Side-chain replacements in a minibinder against a Bacillota ATP-binding protein

The target was an ATP-binding protein from Bacillota, with the sequence: MMICEVDDFRALKAALERMCAALERDAVPENAVFDCKLVASELLSNALRYGGGHAAFAAEKQGGEVVIRVRCANNFRPPDRVECSAVDAECGRGLFLVDALSASRTYSEEDGICVIVRIF

The starting design was a helical minibinder of 89 residues: MSEKIKDELEFAFDVSEFILIYAERSGDPEEIVKARFQSVLFLYKYLNKKLSSEEAKEELRERFKKLLRERPRERLKKYYEILMEKIDQ

Modelled complex:
Amino acid sequence: MMICEVDDFRALKAALERMCAALERDAVPENAVFDCKLVASELLSNALRYGGGHAAFAAEKQGGEVVIRVRCANNFRPPDRVECSAVDAECGRGLFLVDALSASRTYSEEDGICVIVRIF
Amino acid sequence: MSEKIKDELEFAFDVSEFILIYAERSGDPEEIVKARFQSVLFLYKYLNKKLSSEEAKEELRERFKKLLRERPRERLKKYYEILMEKIDQ
Repeated sequence: MMICEVDDFRALKAALERMCAALERDAVPENAVFDCKLVASELLSNALRYGGGHAAFAAEKQGGEVVIRVRCANNFRPPDRVECSAVDAECGRGLFLVDALSASRTYSEEDGICVIVRIF
Repeated sequence: MSEKIKDELEFAFDVSEFILIYAERSGDPEEIVKARFQSVLFLYKYLNKKLSSEEAKEELRERFKKLLRERPRERLKKYYEILMEKIDQ
């Protein structure tokens, strides 16, 4: 399990590198590591931009999935679901990408955002 | 420009390059590929709004355009063209 605190974009980059290294050490396939990197990037950047500038971050392989947790400094609750509309519509919201890459996304005040990424 | 904003810009360029490389390498459904390009557009628009000087905005635009010009693949050409067009607006 990888756990750290993120309070700026330099720390965010370091956290992603630590997560990717840990997942690779646990033999997570490359495409799943890339999915996790994108998910974590979106969640952590949202925490820095909109979530109070600080996040508690954890990632761990648990059997056939990776569990990613991000808890923001404030009580920002993310929307339950985001959809990308028509071809030319701007859909720059990273949560659509997270939802497209994850088996589930849940939220609690205690644990923050929890995203499950299937390895297989 | 502050050190925090510089770090955010460098992260955004790194993430955008990663997103584009992944889109070029994966066999994902078209909806997912489209979403990846839209995520890059969102990052550009977000940073453009956050920067206050026209000089900084122009530098941001040119750096993103350079990133896009260096990556075109025939398979994804339409997505690169749409993204480039929207950045030029």

The site lay on target helices. It offered hydrophobic side chains, including Phe9, Leu12, Phe34, Leu38, Phe96 and Leu97, among charged ones such as Arg10, Lys13, Asp35, Lys37, Arg49 and Glu90. The binder faced this mixed surface with its first two helices. All structures and effects described here were computed predictions, untested by experiment.

Each mutant was made from, and compared with, the best design so far, called the template. Replacements always refer to binder residues.

The first mutant was Glu8Asp + Phe11Met, both in helix 1. Glu8 had rested on target Phe9 and formed a salt bridge with target Arg49, while Phe11 had packed against target Phe9, Leu12, Lys13 and Ser41. This mutant was predicted to bind far less tightly than the template. No reliable bound arrangement emerged. Shortening the acid and removing the ring could each have weakened the interface, but their effects were not separated here.

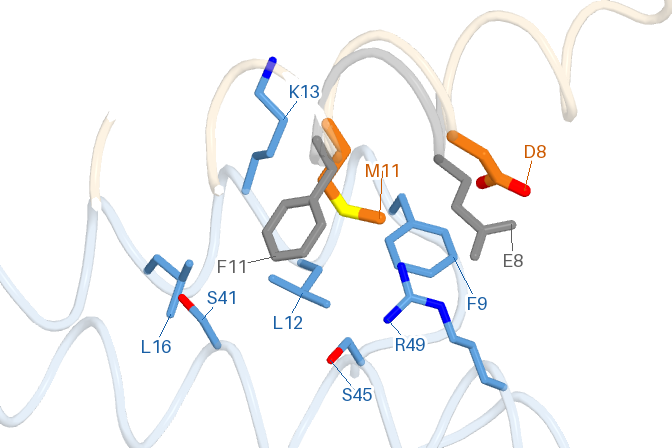
Glu8Asp + Phe11Met laid onto the earlier pose, with old side chains gray, new ones orange, and target residues including Phe9, Leu12 and Arg49 blue. These views use one predicted model apiece and draw its polar contacts as dashes; the text follows the consensus of the predictions, so the two can differ.

In Asp7Glu + Tyr22Met + Lys34Val, binder Asp7 had paired with target Arg10, and Tyr22 had touched target Phe34 and hydrogen-bonded to target Asp35. Binder Lys34 had no persistent partner. Given these replacements, the binder was expected to bind far worse. It could not be placed with confidence, so the responsible replacement remained unknown.

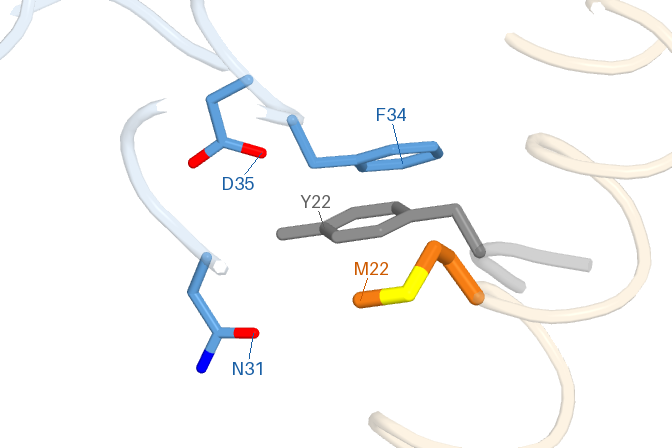
Tyr22Met beside target Asn31, Phe34 and Asp35.

Phe11Met was then made alone, replacing the ring that lay against target Phe9, Leu12, Lys13 and Ser41. Assessed against the target, it showed a large loss in predicted affinity. Again there was no dependable pose. Methionine is hydrophobic but narrow and flexible, which suggested that this patch needed the broad, rigid face of an aromatic ring.

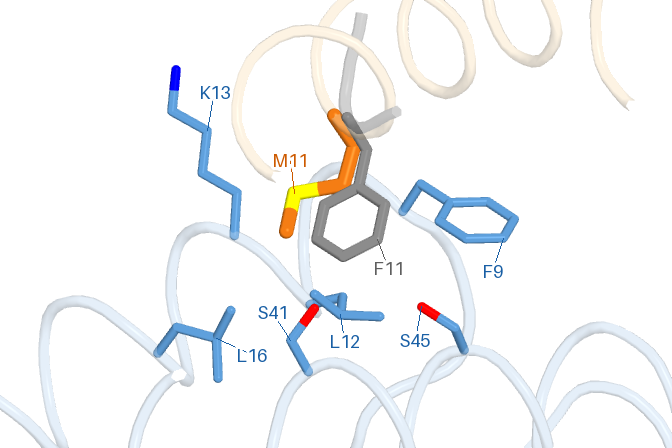
Phe11Met among target Phe9, Leu12, Lys13 and Ser41.

Lys34Arg changed a helix 2 residue that had no lasting contact with the target. Predicted affinity stayed about the same. Arginine kept the positive charge and likewise found no steady partner. Binder Phe11 and Ile19 lost contact with target Ser41 and Leu38, respectively, at no evident cost. The starting design remained the template.

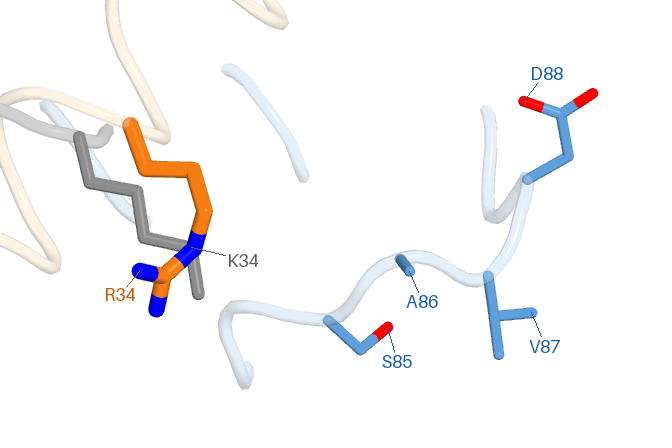
Lys34Arg with target Ser85, Ala86, Val87 and Asp88.

Val15Ile + Phe18Asp altered the middle of helix 1. Val15 had only grazed target Ser41, whereas Phe18 had lain against target Phe34, Lys37 and Leu38. The model suggested that the pair left affinity higher than before. The binder shifted, with Ile15 packing against target Leu38 and Ser41, and Asp18 touching target Phe34 and forming a salt bridge with target Lys37. Binder Phe11 also exchanged target Ser41 for Leu16. The larger aliphatic group probably filled space while the acid complemented the lysine, although neither could be credited alone. Both entered the template.

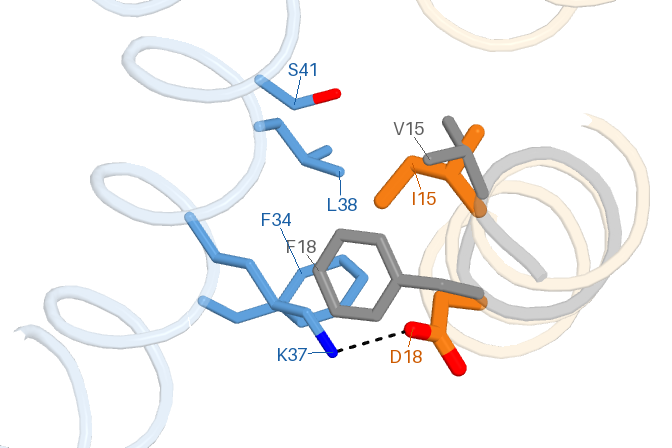
Val15Ile + Phe18Asp beside target Phe34, Lys37, Leu38 and Ser41.

In Leu9Ile + Asp18Leu + Pro72Ala, only Asp18 had made steady contacts, with target Phe34 and Lys37. The mutant was predicted to bind less tightly than the template. Leu18 touched both residues but could not form the salt bridge, and binder Tyr22 lost a hydrogen bond to target Asn31. The missing charge pair was a plausible cause, though indirect effects of the other replacements could not be excluded.

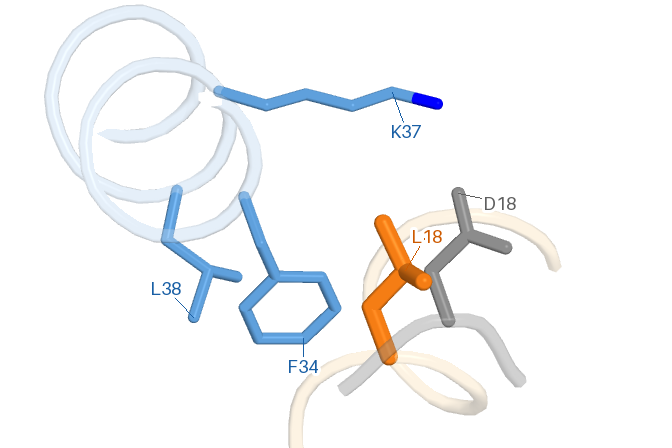
Asp18Leu beside target Phe34, Lys37 and Leu38.

Glu8Asp + Asp14Ile changed acids that had formed salt bridges with target Arg49 and Lys13, respectively. With this pair, the binder was expected to bind much worse. The calculation did not settle on a trustworthy complex. A shorter reach at position 8 and the loss of charge at position 14 might both have contributed.

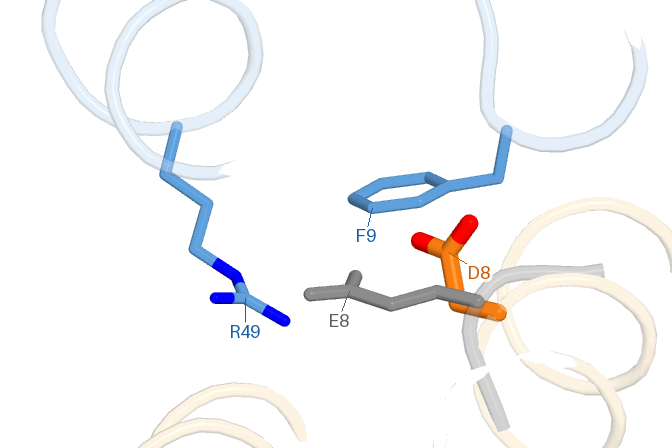
Glu8Asp laid onto the earlier pose, with target Phe9 and Arg49.

Glu8Ile changed only the glutamate that lay on target Phe9 and paired with target Arg49. The computed result was a large loss in affinity, with no reliable pose. Isoleucine could in principle pack against phenylalanine, but it offered arginine no opposite charge, suggesting that hydrophobic contact was insufficient here.

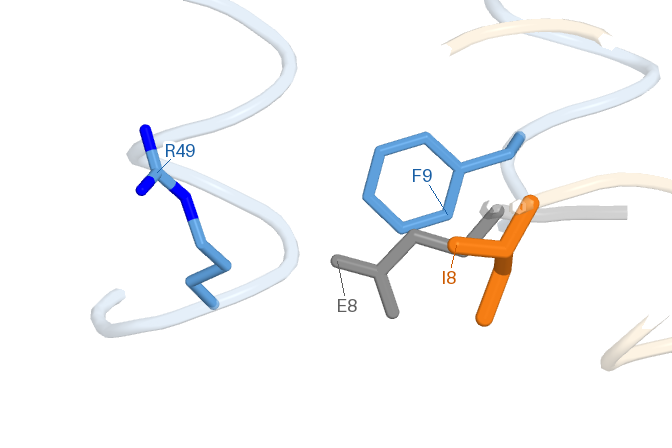
Glu8Ile beside target Phe9 and Arg49.

Pro72Leu lay in helix 3, where the proline had made no regular contact with the target. Predicted affinity went up. Leucine made no such contact either, yet the pose shifted. Binder Tyr22 left target Asn31 and Phe34 for Leu38 and Leu97, Phe11 regained target Ser41, and binder Arg36 lost a salt bridge with target Asp35. Leucine may have altered the packing of the binder's own helices, but the contacts did not explain how it acted. This mutant became the template.

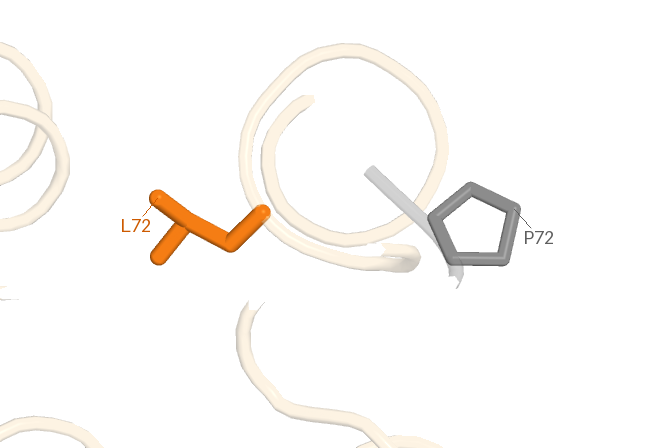
Pro72Leu, with the old binder laid onto the new pose and no target residue near enough to draw.

Glu31Lys reversed the charge of a helix 2 residue that had leaned on target Phe96. The model suggested that affinity remained roughly where it was. Lys31 touched target Cys84 instead, while binder Ile32 took up contact with target Phe96. Charge at this position seemed to matter little, and the template was unchanged.

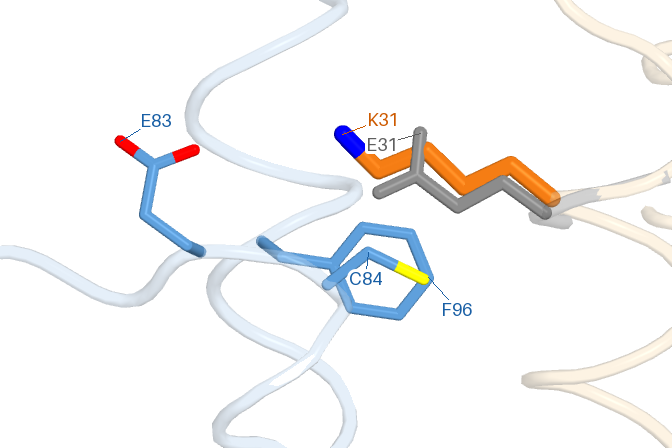
Glu31Lys near target Glu83, Cys84 and Phe96.

In Ile21Thr + Pro29Lys + Ala35Asn, neither Ile21 nor Pro29 had steadily touched the target, and Ala35 had only brushed target Cys84 and Arg93. The mutant was predicted to bind more tightly than the template. Thr21 met target Phe34 and Asn35 met target Arg93, while Lys29 had no steady partner. Farther along helix 2, binder Phe42 gained target Tyr50 and Ala86, and binder Tyr46 also reached target Tyr50. Closer seating of this helix may have explained the gain, which could not be assigned to one replacement. All three were carried forward.

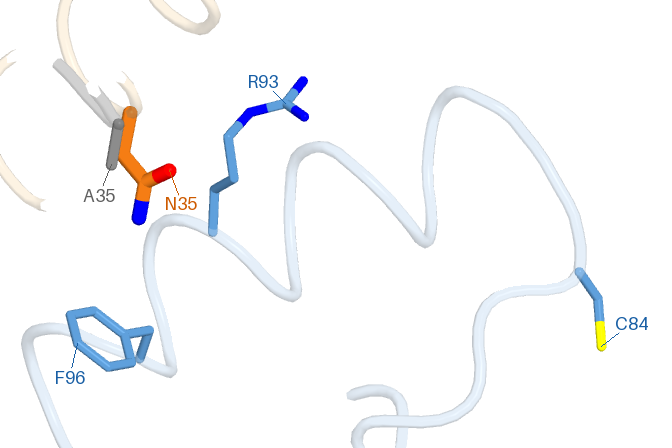
Ala35Asn near target Cys84, Arg93 and Phe96.

Glu8Ser put a small polar residue in place of the acid that touched target Phe9 and bridged to target Arg49. Given this replacement, the binder was expected to bind far worse. Ser8 still touched target Phe9 and hydrogen-bonded to target Arg49, but the salt bridge was gone, and binder Tyr46 lost contact with that arginine. Neutral hydrogen bonds apparently could not substitute for the charge pair, even with new packing elsewhere.

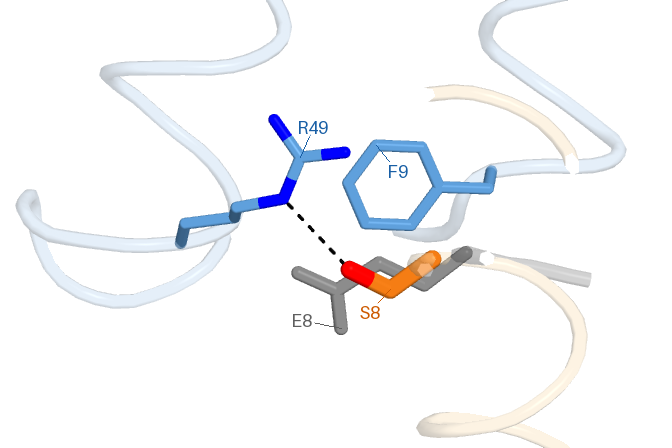
Glu8Ser beside target Phe9 and Arg49.

Glu8Asp + Glu31Gly + Phe42Tyr involved both interface helices. Glu8 had engaged target Phe9 and Arg49, Glu31 target Phe96, and Phe42 target Tyr50, Ala86, Val87 and Glu90. The mutant showed a large loss in computed affinity. Asp8 kept only target Phe9, Gly31 had no steady contact, and Tyr42 exchanged target Ala86 and Val87 for Arg93. Binder Ser39 also lost its hydrogen bond to target Glu90. Aspartate appeared too short to reach target Arg49, although the changes in helix 2 could also have been costly.

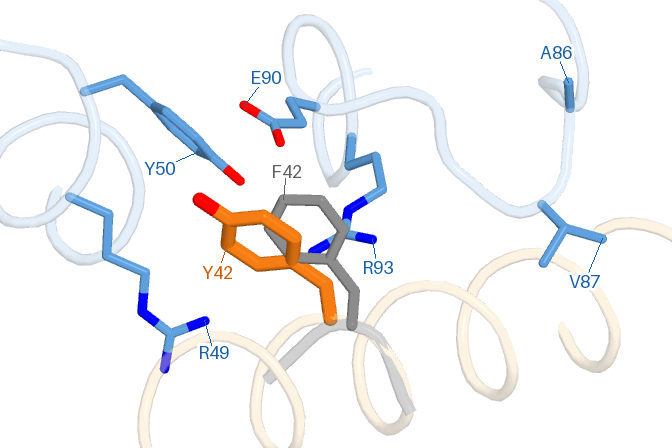
Phe42Tyr among target Tyr50, Ala86, Val87, Glu90 and Arg93.

Asp18Glu + Phe42Arg lengthened the acid beside target Phe34 and Lys37 and replaced the ring lying against target Tyr50, Ala86, Val87 and Glu90. Predicted affinity went down sharply. In a shifted pose, Glu18 preserved the aspartate's contacts. Arg42 left the ring's partners, touched target Gly94 and paired with target Glu42, but came close to the like charge of target Arg49. Lost packing and repulsion at binder position 42 were plausible causes, though neither replacement was tried alone.

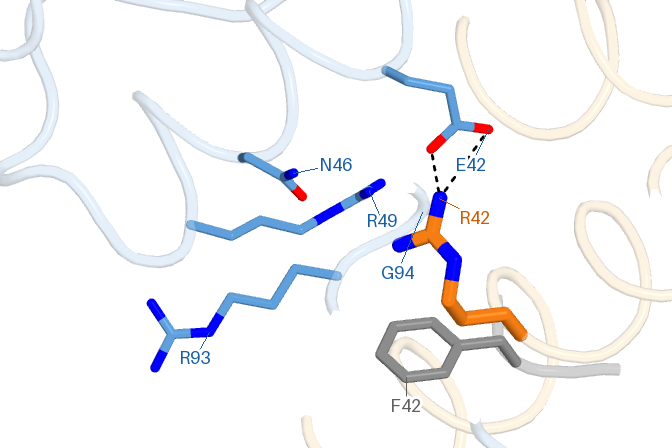
Phe42Arg near target Glu42, Arg49 and Gly94, with the old binder laid onto the new pose.

Asp18Trp + Arg25Lys changed helix 1 residues that had formed salt bridges with target Lys37 and Asp35, respectively. The model suggested that affinity ended far lower than before. Trp18 lay against target Leu16, Phe34 and Lys37, Lys25 found no steady partner, and both bridges disappeared. The pose moved, drawing binder Ile19 and Tyr22 off target Leu97. The added bulk apparently did not compensate for these combined losses.

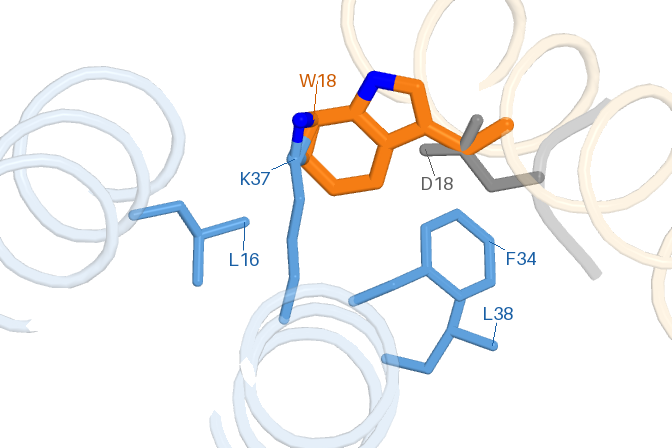
Asp18Trp among target Leu16, Phe34, Lys37 and Leu38.

In Glu8Leu + Ile32Leu + Tyr46Ile, Glu8 had contacted target Phe9 and Arg49, Ile32 had scarcely reached target Phe96, and Tyr46 had rested on target Arg49 and Tyr50. The mutant was predicted to bind far less tightly than the template. Its placement was uncertain. Removing both the acid and the ring from around target Arg49 was a likely cause, consistent with the other results at position 8.

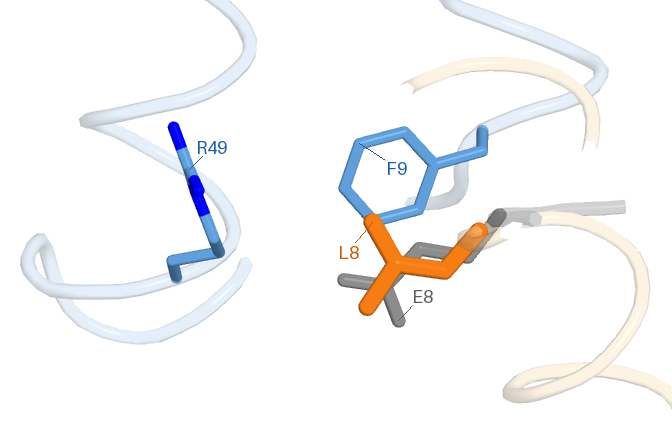
Glu8Leu beside target Phe9 and Arg49.

Gln38Glu + Ser39Asn changed neighbors in helix 2. Gln38 had touched target Arg93, and Ser39 had hydrogen-bonded to target Glu90. Assessed against the target, the pair gave a large loss in predicted affinity. Glu38 formed a salt bridge with target Arg93, while Asn39 touched that arginine and switched its hydrogen bond to target Glu42. The pose shifted, and binder Glu8, Tyr22 and Asn35 lost packing against target Arg49, Leu97 and Arg93, respectively. The new polar contacts may have come at the expense of the wider fit.

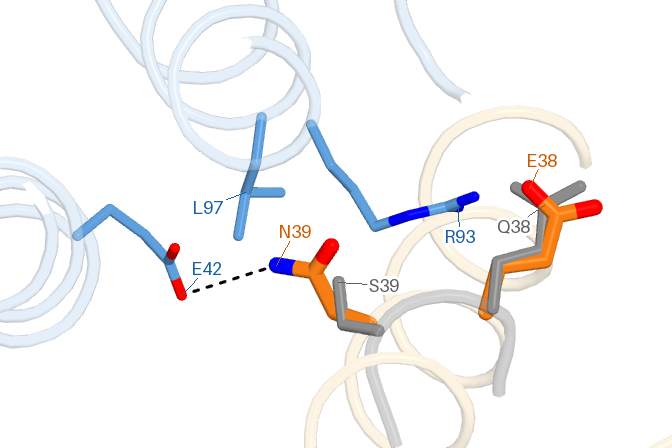
Gln38Glu + Ser39Asn near target Glu42, Arg93 and Leu97, with the old binder laid onto the new pose.

The best design was therefore Val15Ile + Phe18Asp + Ile21Thr + Pro29Lys + Ala35Asn + Pro72Leu. It was predicted to bind far better than the starting design, through a confidently modelled interface.

Its sequence was: MSEKIKDELEFAFDISEDILTYAERSGDKEEIVKNRFQSVLFLYKYLNKKLSSEEAKEELRERFKKLLRERLRERLKKYYEILMEKIDQ

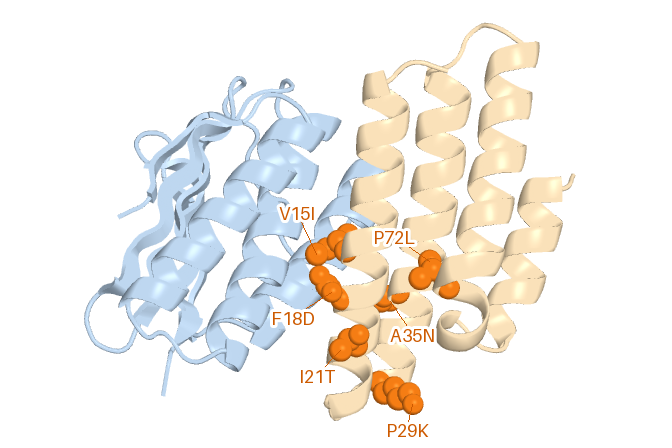
The final complex, with the target pale blue, the binder pale orange, and side chains that differ from the start as orange spheres.

On binder helix 1, the predictions most clearly favored glutamate at position 8, with the charge and length to reach target Arg49, and phenylalanine at 11, against target Phe9, Leu12 and Leu16. Evidence from combined replacements supported isoleucine at 15, aspartate at 18 facing target Lys37, and arginine at 25 facing target Asp35, in a pose that set binder Ile19 and Tyr22 against target Leu97.

On helix 2, also judged from combined replacements, the favored arrangement placed Asn35 and Gln38 against target Arg93, Ser39 beside target Glu90, and the rings of Phe42 and Tyr46 against target Tyr50. Binder positions 31 and 34 tolerated lysine and arginine, respectively, and leucine was preferred to proline at 72, outside the interface. The predictions disfavored shortening or neutralizing binder Glu8, removing the ring of Phe11, and combinations that disturbed Phe42 or traded established salt bridges and packing for bulk or new charge pairs.